# Substitutions in a minibinder against Tectonin 2

The target is Tectonin 2: MPWKNIPGSLSRISAGSVTNVWGVNSGNGIYRYTGDDTKAWVAIPGALSDIGAAADGTVWGVNPAGNIFRYVWDSNHWTPIKGSLKRISAGSRTNVWGVNADDKIFRYSGDDTIPWVQIPG

The starting binder is: DEKIKRLKNVIRGLEQMLAQILYYPLDDEELEIYIENIYEMAENPEYAEEVYEVLKKYYEENEIEDEKKRKAIKMLMKKIEKLIEEARKQ

Computed backbone of the complex, before any changes:
């Protein structure tokens, strides 16, 4: 088997790099990979239903109500971003995409005051 | 029931946001976005009363040490109460 089972239970997971892997469980708990397969996950405060992690350390998430957040490493908290999305994916700090409850597609503009550009789908 | 599931998700998101407001230092812009997000939930009449009751319970049961945060949440409660009153007149 080319796959190794890592202890724990998650409903969604995102791997930005070997050092930036995050997931959420079915109860909306947030977990980050520690790098130690025997103690694989550290709990992160908050509650999210989807998460996106990028190779440059960027992490975004959405909660069950569709609210959007970006992780702030310096202060270990979630900063809110305007808008509503049900799924999110981060390719880099400047390349973040999501879909809303109506399956419409959005790309991050790089400007938190007008954060989303709708993309035809 | 899809309506019950949507309300449950709204309340879960609200509780997560209230926890972030309570436990973490927020700048003025971050706090404003949280307040706006909660207000927008309450603009849907199907959610407004439950959002208000959760917010009231959190305000009454938590030691909100930051006065700016406490005032913002209390003002939000007053605005949502008005939304509920206006919806009942229609």
């Amino acid at each position: 088997m080319p796959w190794k089972n890592i202890p724990g239970s998650l409903s969604r997971i995102s791997a930005g790099s070997v050092t930036n892997v995050w997931g959420v469980n079915s109860g909306n708990g947030i977990y980050r990979y520690t790098g130690d397969d025997t103690k694989a996950w550290v709990a992160i405060p908050g509650a999210l239903s989807d998460i996106g992690a990028a190779a440059d350390g960027t992490v975004w998430g959405v909660n069950p109500a569709g609210n959007i957040f970006r992780y702030v490493w310096d202060s270990n908290h979630w900063t809110p971003i305007k808008g509503s999305l049900k799924r999110i994916s981060a390719g880099s700090r400047t390349n973040v995409w999501g879909v809303n409850a109506d399956d419409k597609i959005f790309r991050y503009s790089g400007d938190d005051t007008i954060p989303w550009v709708q993309i035809p789908g | 029931d899809e309506k019950i599931k949507r309300l449950k998700n709204v309340i879960r998101g609200l509780e997560q946001m209230l926890a972030q407001i309570l436990y973490y230092p927020l700048d003025d812009e971050e706090l404003e976005i949280y307040i706006e997000n909660i207000y927008e939930m309450a603009e849907n009449p199907e959610y407004a009363e439950e959002v208000y009751e959760v917010l009231k319970k959190y305000y009454e049961e938590n030691e909100i040490e930051d006065e700016k945060k406490r005032k913002a949440i209390k003002m939000l409660m007053k605005k949502i109460e008005k939304l509920i009153e206006e919806a009942r007149k229609q």

Everything said here about binding, structures and outcomes alike, is computed rather than measured.

## 1. E30F + N37E

In the binder's second helix, Glu30 hydrogen-bonds to the target's His77 and Thr79 and rests against Thr79 and Pro80, while Asn37 only grazes target Asn67 and Pro80. The candidate ranks far worse than the starting sequence, which remains the parent sequence. No reliable binding mode emerges. Phenylalanine cannot make the glutamate's hydrogen bonds, a plausible cause, though the new charge at 37 may contribute.

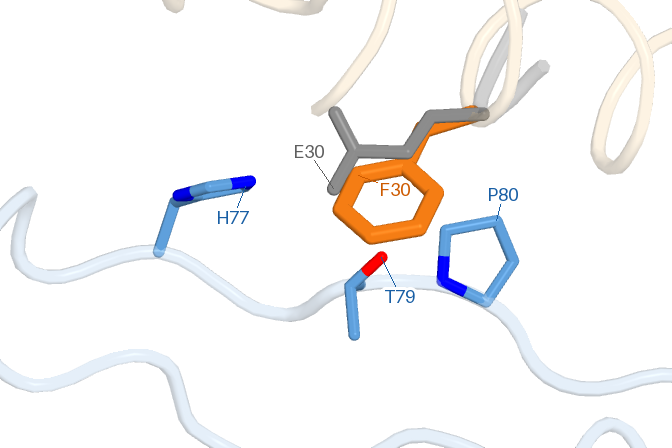
E30F laid onto the parent's pose, with the old side chain gray, the new one orange, and target His77, Thr79 and Pro80 blue. These views use one predicted model apiece and draw its polar contacts as dashes; the discussion ignores those that don't recur across predictions.

## 2. Y24F

Tyr24, in the loop after the binder's first helix, lies against target His77. Removing just its hydroxyl makes the design rank far worse. The binder can no longer be placed with confidence, and the old contact does not explain why, since the ring is retained.

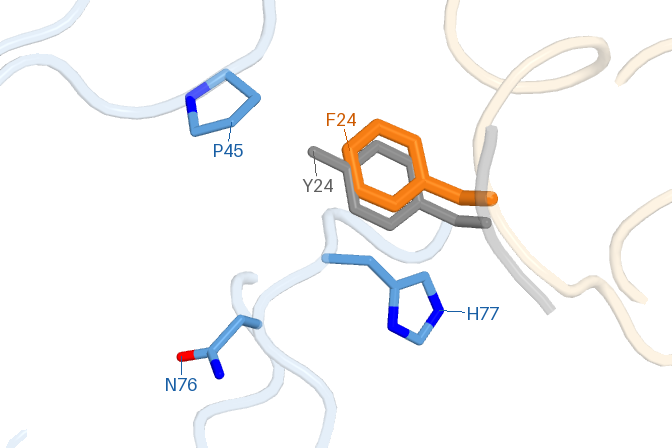
Y24F beside target Pro45, Asn76 and His77.

## 3. R12W

From the binder's first helix, Arg12 hydrogen-bonds to target Asn28 and leans on Pro64. With tryptophan here, the candidate ranks far worse. Its position on the target is uncertain. An indole could cover a proline, but probably cannot reproduce the reach and polar tip of arginine.

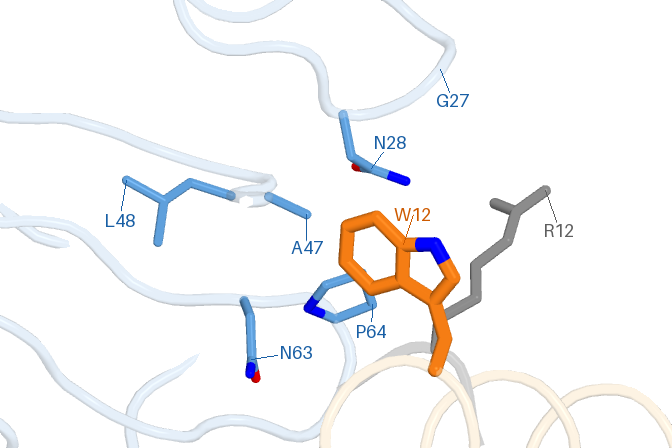
R12W among target residues including Gly27, Asn28 and Pro64.

## 4. Q20M + N37Q

Gln20 in the first helix sits against target Trp78, and binder Asn37 is at the fringe, near target Asn67 and Pro80. This pair ranks far worse than the parent sequence. There is no convincing complex to inspect. Position 20 may need its polar amide, but the two effects cannot be separated.

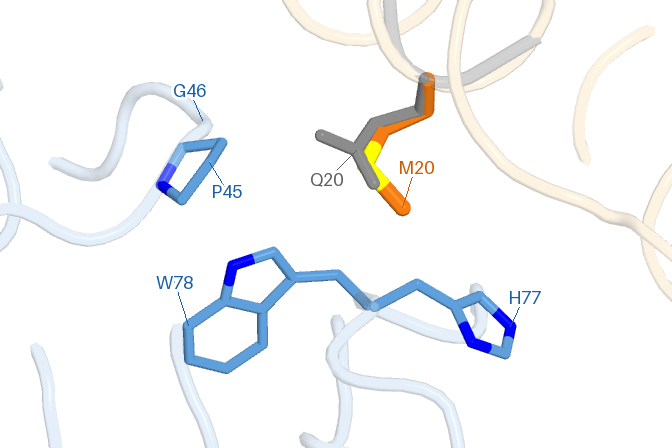
Q20M overlaid on the parent's pose, near target Pro45, Gly46, His77 and Trp78.

## 5. M17F

Met17, also in the first helix, fits against target Asn67 and Phe69. The phenylalanine variant ranks far worse, and the prediction settles on no clear arrangement. Both side chains are hydrophobic, so the likely difficulty is shape: a rigid ring may not fit where a flexible, unbranched chain does.

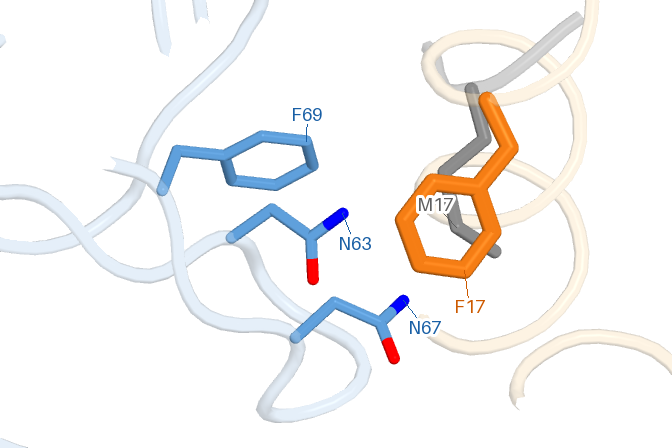
M17F with target Asn63, Asn67 and Phe69.

## 6. Q20V

This time binder Gln20, the neighbour of target Trp78, changes alone. The result ranks far worse. Without a trustworthy pose the reason is an inference, but valine is shorter, has no amide and suits a helix less well than glutamine.

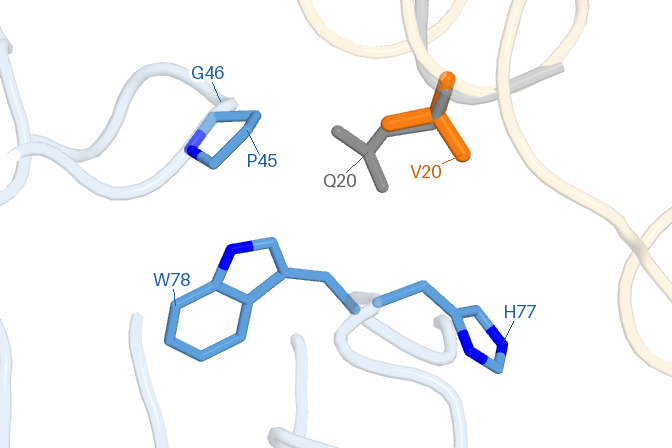
Q20V superimposed on the parent's pose, with target Pro45, Gly46, His77 and Trp78.

## 7. E30S + I33Y

Both substitutions fall in the second helix, where Glu30 bonds to target His77 and Thr79, and Ile33 touches target Pro80 and Lys82. Together they rank far worse, leaving the docking unresolved. Serine is probably too short to reach the glutamate's partners, and tyrosine may crowd the proline; either could be enough.

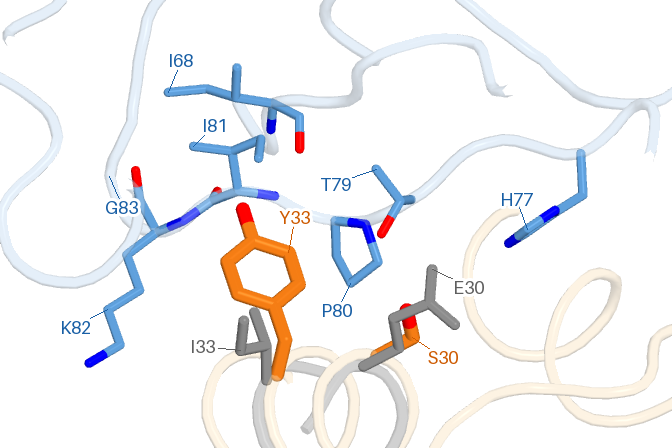
E30S + I33Y laid onto the parent's pose, with target residues including His77, Thr79, Pro80 and Lys82.

## 8. N9W

Asn9 in the binder's first helix touches Pro64 in a target loop. Tryptophan at this position ranks far worse. No dependable interface is predicted, perhaps because the space beside that loop cannot take so large a ring.

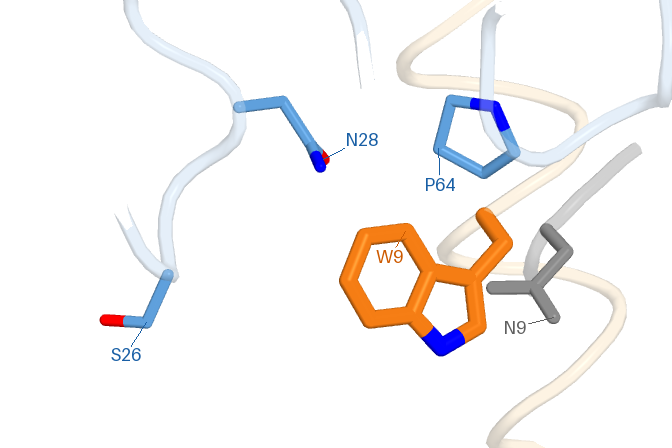
N9W near target Ser26, Asn28 and Pro64.

## 9. G13H

Gly13 of the first helix makes only glancing contact with target Asn63 and Ala65. The histidine candidate ranks far worse and has no well-defined placement. The lack of a side chain may be what lets the helix approach the target so closely.

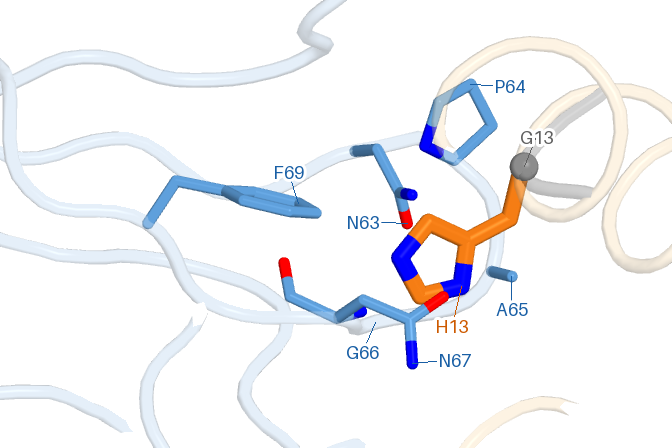
G13H set onto the parent's pose, with target residues including Asn63, Ala65 and Asn67.

## 10. M17L + I33L

Binder Met17 contacts target Asn67 and Phe69, while binder Ile33 contacts target Pro80 and Lys82. The double leucine ranks far worse, and its binding geometry is in doubt. Hydrophobic character is preserved, which points to side-chain shape at one or both sites.

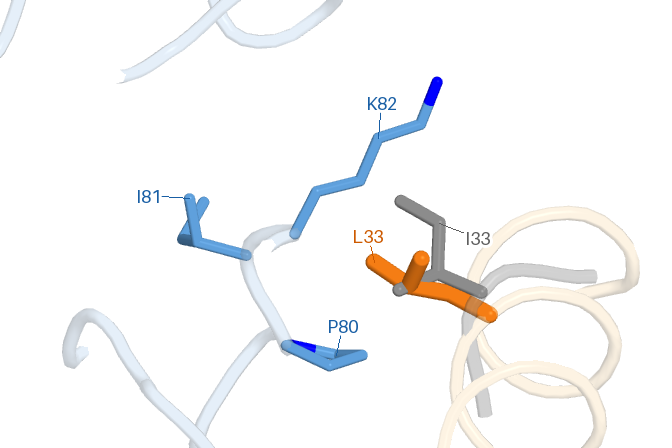
I33L beside target Pro80, Ile81 and Lys82.

## 11. K74E

Lys74 lies in the binder's fourth helix and has no persistent contact with the target. The charge reversal ranks better, and this candidate becomes the parent sequence. Glu74 makes no steady contact either, so the interface does not explain the gain. An effect on the binder's own charge balance or helix stability is possible.

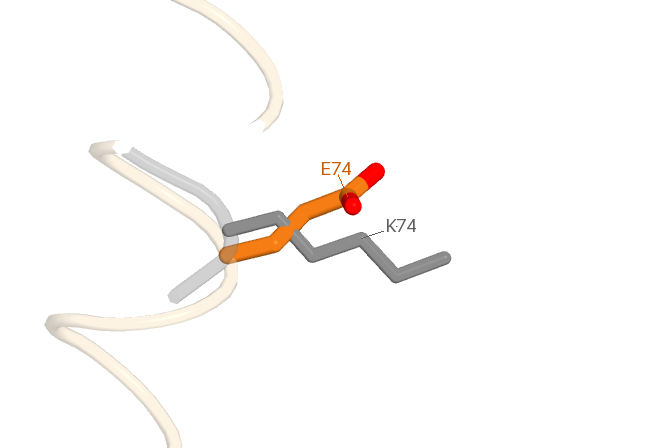
K74E, with no target residue near enough to draw.

## 12. Q16G + I33M

Gln16 in the first helix hydrogen-bonds to target Asn63 and lies across Gly46, Ala47 and Phe69; binder Ile33 meets target Pro80 and Lys82. Against the new parent sequence, the candidate ranks far worse. It yields no credible pose. Glycine removes the whole glutamine side chain and tends to loosen helices, making it the likelier cause, although I33M is not tested alone.

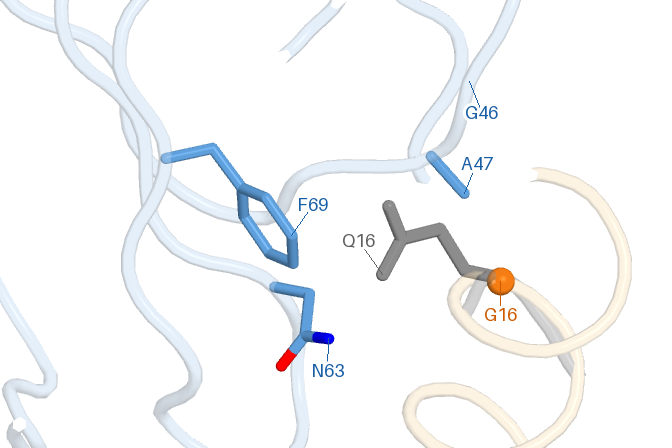
Q16G overlaid on the parent's pose, with target Gly46, Ala47, Asn63 and Phe69.

## 13. Y24S + D28E

The binder's loop residue Tyr24 rests on target His77, whereas Asp28 in its second helix has no lasting contact with the target. This combination ranks better and is carried forward alongside K74E.

Ser24 still touches His77, and Glu28 stays out of steady contact. Elsewhere, binder Pro25 now meets His77, and binder Gln20 gains a hydrogen bond to the backbone of target Trp78. A smaller residue may let the loop settle closer to that strand. Serine also shares with tyrosine the hydroxyl that phenylalanine lacks, though no bond from it to the target is seen. Neither substitution can take the credit alone.

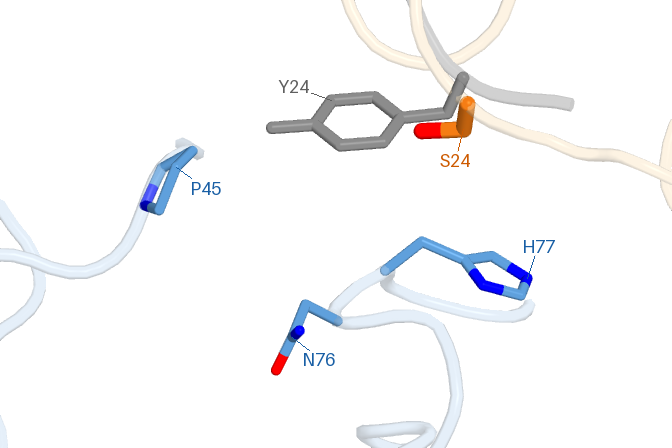
Y24S beside target Pro45, Asn76 and His77.

## 14. Q20V + S24Y

In the parent sequence, Gln20 now both touches target Trp78 and bonds to its backbone, and Ser24 lies against target His77. Introducing valine while restoring tyrosine ranks far worse. The complex is no longer reliably predicted. Valine's side chain cannot make that hydrogen bond, and candidate 6 shows the same substitution doing harm alone, though the returning tyrosine may add to it.

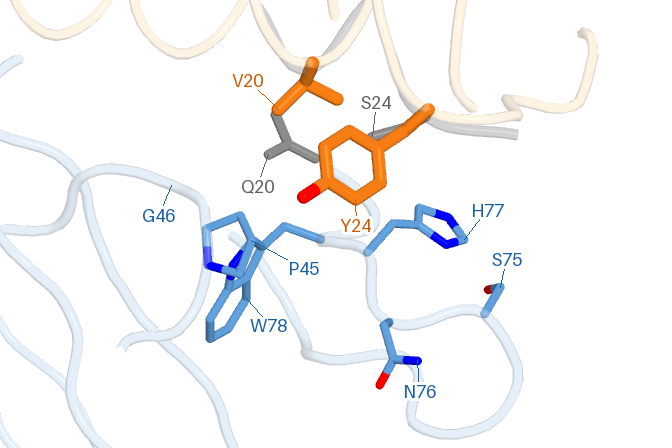
Q20V + S24Y laid onto the parent's pose, with target residues including Pro45, His77 and Trp78.

## 15. Y34T

Tyr34 in the second helix lies against target Phe69 and Pro80 and hydrogen-bonds to the backbone of Trp78. With threonine, the design ranks worse. Thr34 merely brushes Pro80. Binder Gln20 trades its packing against Trp78 for Phe69, and binder Ser24 loses target His77. Threonine keeps a hydroxyl but apparently lacks the reach and ring surface to hold this region together.

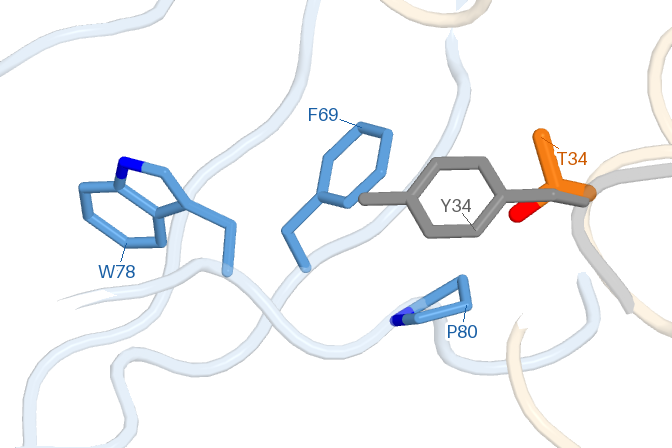
Y34T with target Phe69, Trp78 and Pro80.

## 16. M17L

Binder Met17, against target Asn67 and Phe69, now becomes leucine with no accompanying change. The candidate ranks far worse than the parent sequence. Leu17 keeps both partners, and binder Gln16 picks up target Gly46. However, binder Arg12 loses a hydrogen bond to the backbone of target Gly27, and binder Gln20 loses both its bond and its packing with target Trp78. The branched side chain probably shifts the first helix enough to disturb contacts on either side.

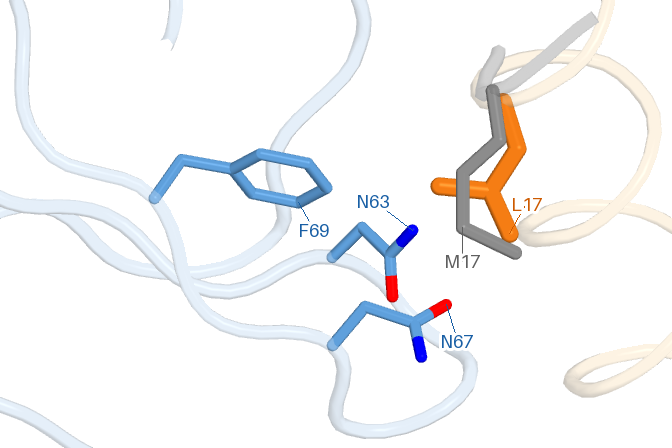
M17L with target Asn63, Asn67 and Phe69.

## The best design and what Tectonin 2 wants

The best design is candidate 13, carrying Y24S + D28E + K74E. It ranks far better than the start, and its interface is predicted with confidence.

Its sequence is: DEKIKRLKNVIRGLEQMLAQILYSPLDEEELEIYIENIYEMAENPEYAEEVYEVLKKYYEENEIEDEKKRKAIEMLMKKIEKLIEEARKQ

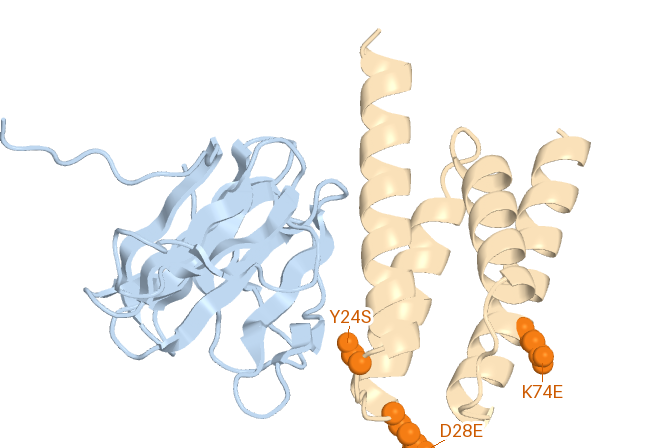
The whole final complex, with the target pale blue, the binder pale orange and the side chains that differ from the start as orange spheres.

The predictions favor two binder helices and their connecting loop fitted closely around target Phe69 and the strand from His77 to Pro80. On the first helix they favor long polar side chains that both pack and hydrogen-bond: Arg12 bonds to the backbone of target Gly27, Gln16 to target Asn63, and Gln20 to the backbone of target Trp78. Among these belong a flexible, unbranched Met17 against target Asn67 and Phe69, a modest Asn9 beside target Pro64, and glycine at 13.

On the second helix, the preferred residues are Glu30, whose carboxylate reaches target His77 and Thr79, and Tyr34, which combines ring packing with a bond to the target's Trp78 backbone. Binder Ile33 supplies a hydrophobic surface for target Pro80 and Lys82, and binder Asn37 rests on target Asn67. Positions 30, 33 and 37 change only in pairs of substitutions, so their individual requirements are less certain.

In the binder's loop, the models favor a small Ser24 with Pro25 against target His77, in a sequence that also has glutamates at 28 and 74, outside the steady contacts. They disfavor bulky rings at 9, 12, 13 and 17, phenylalanine at 24, leucine at 17, and the exchange of hydrogen-bonding side chains for shorter or nonpolar ones.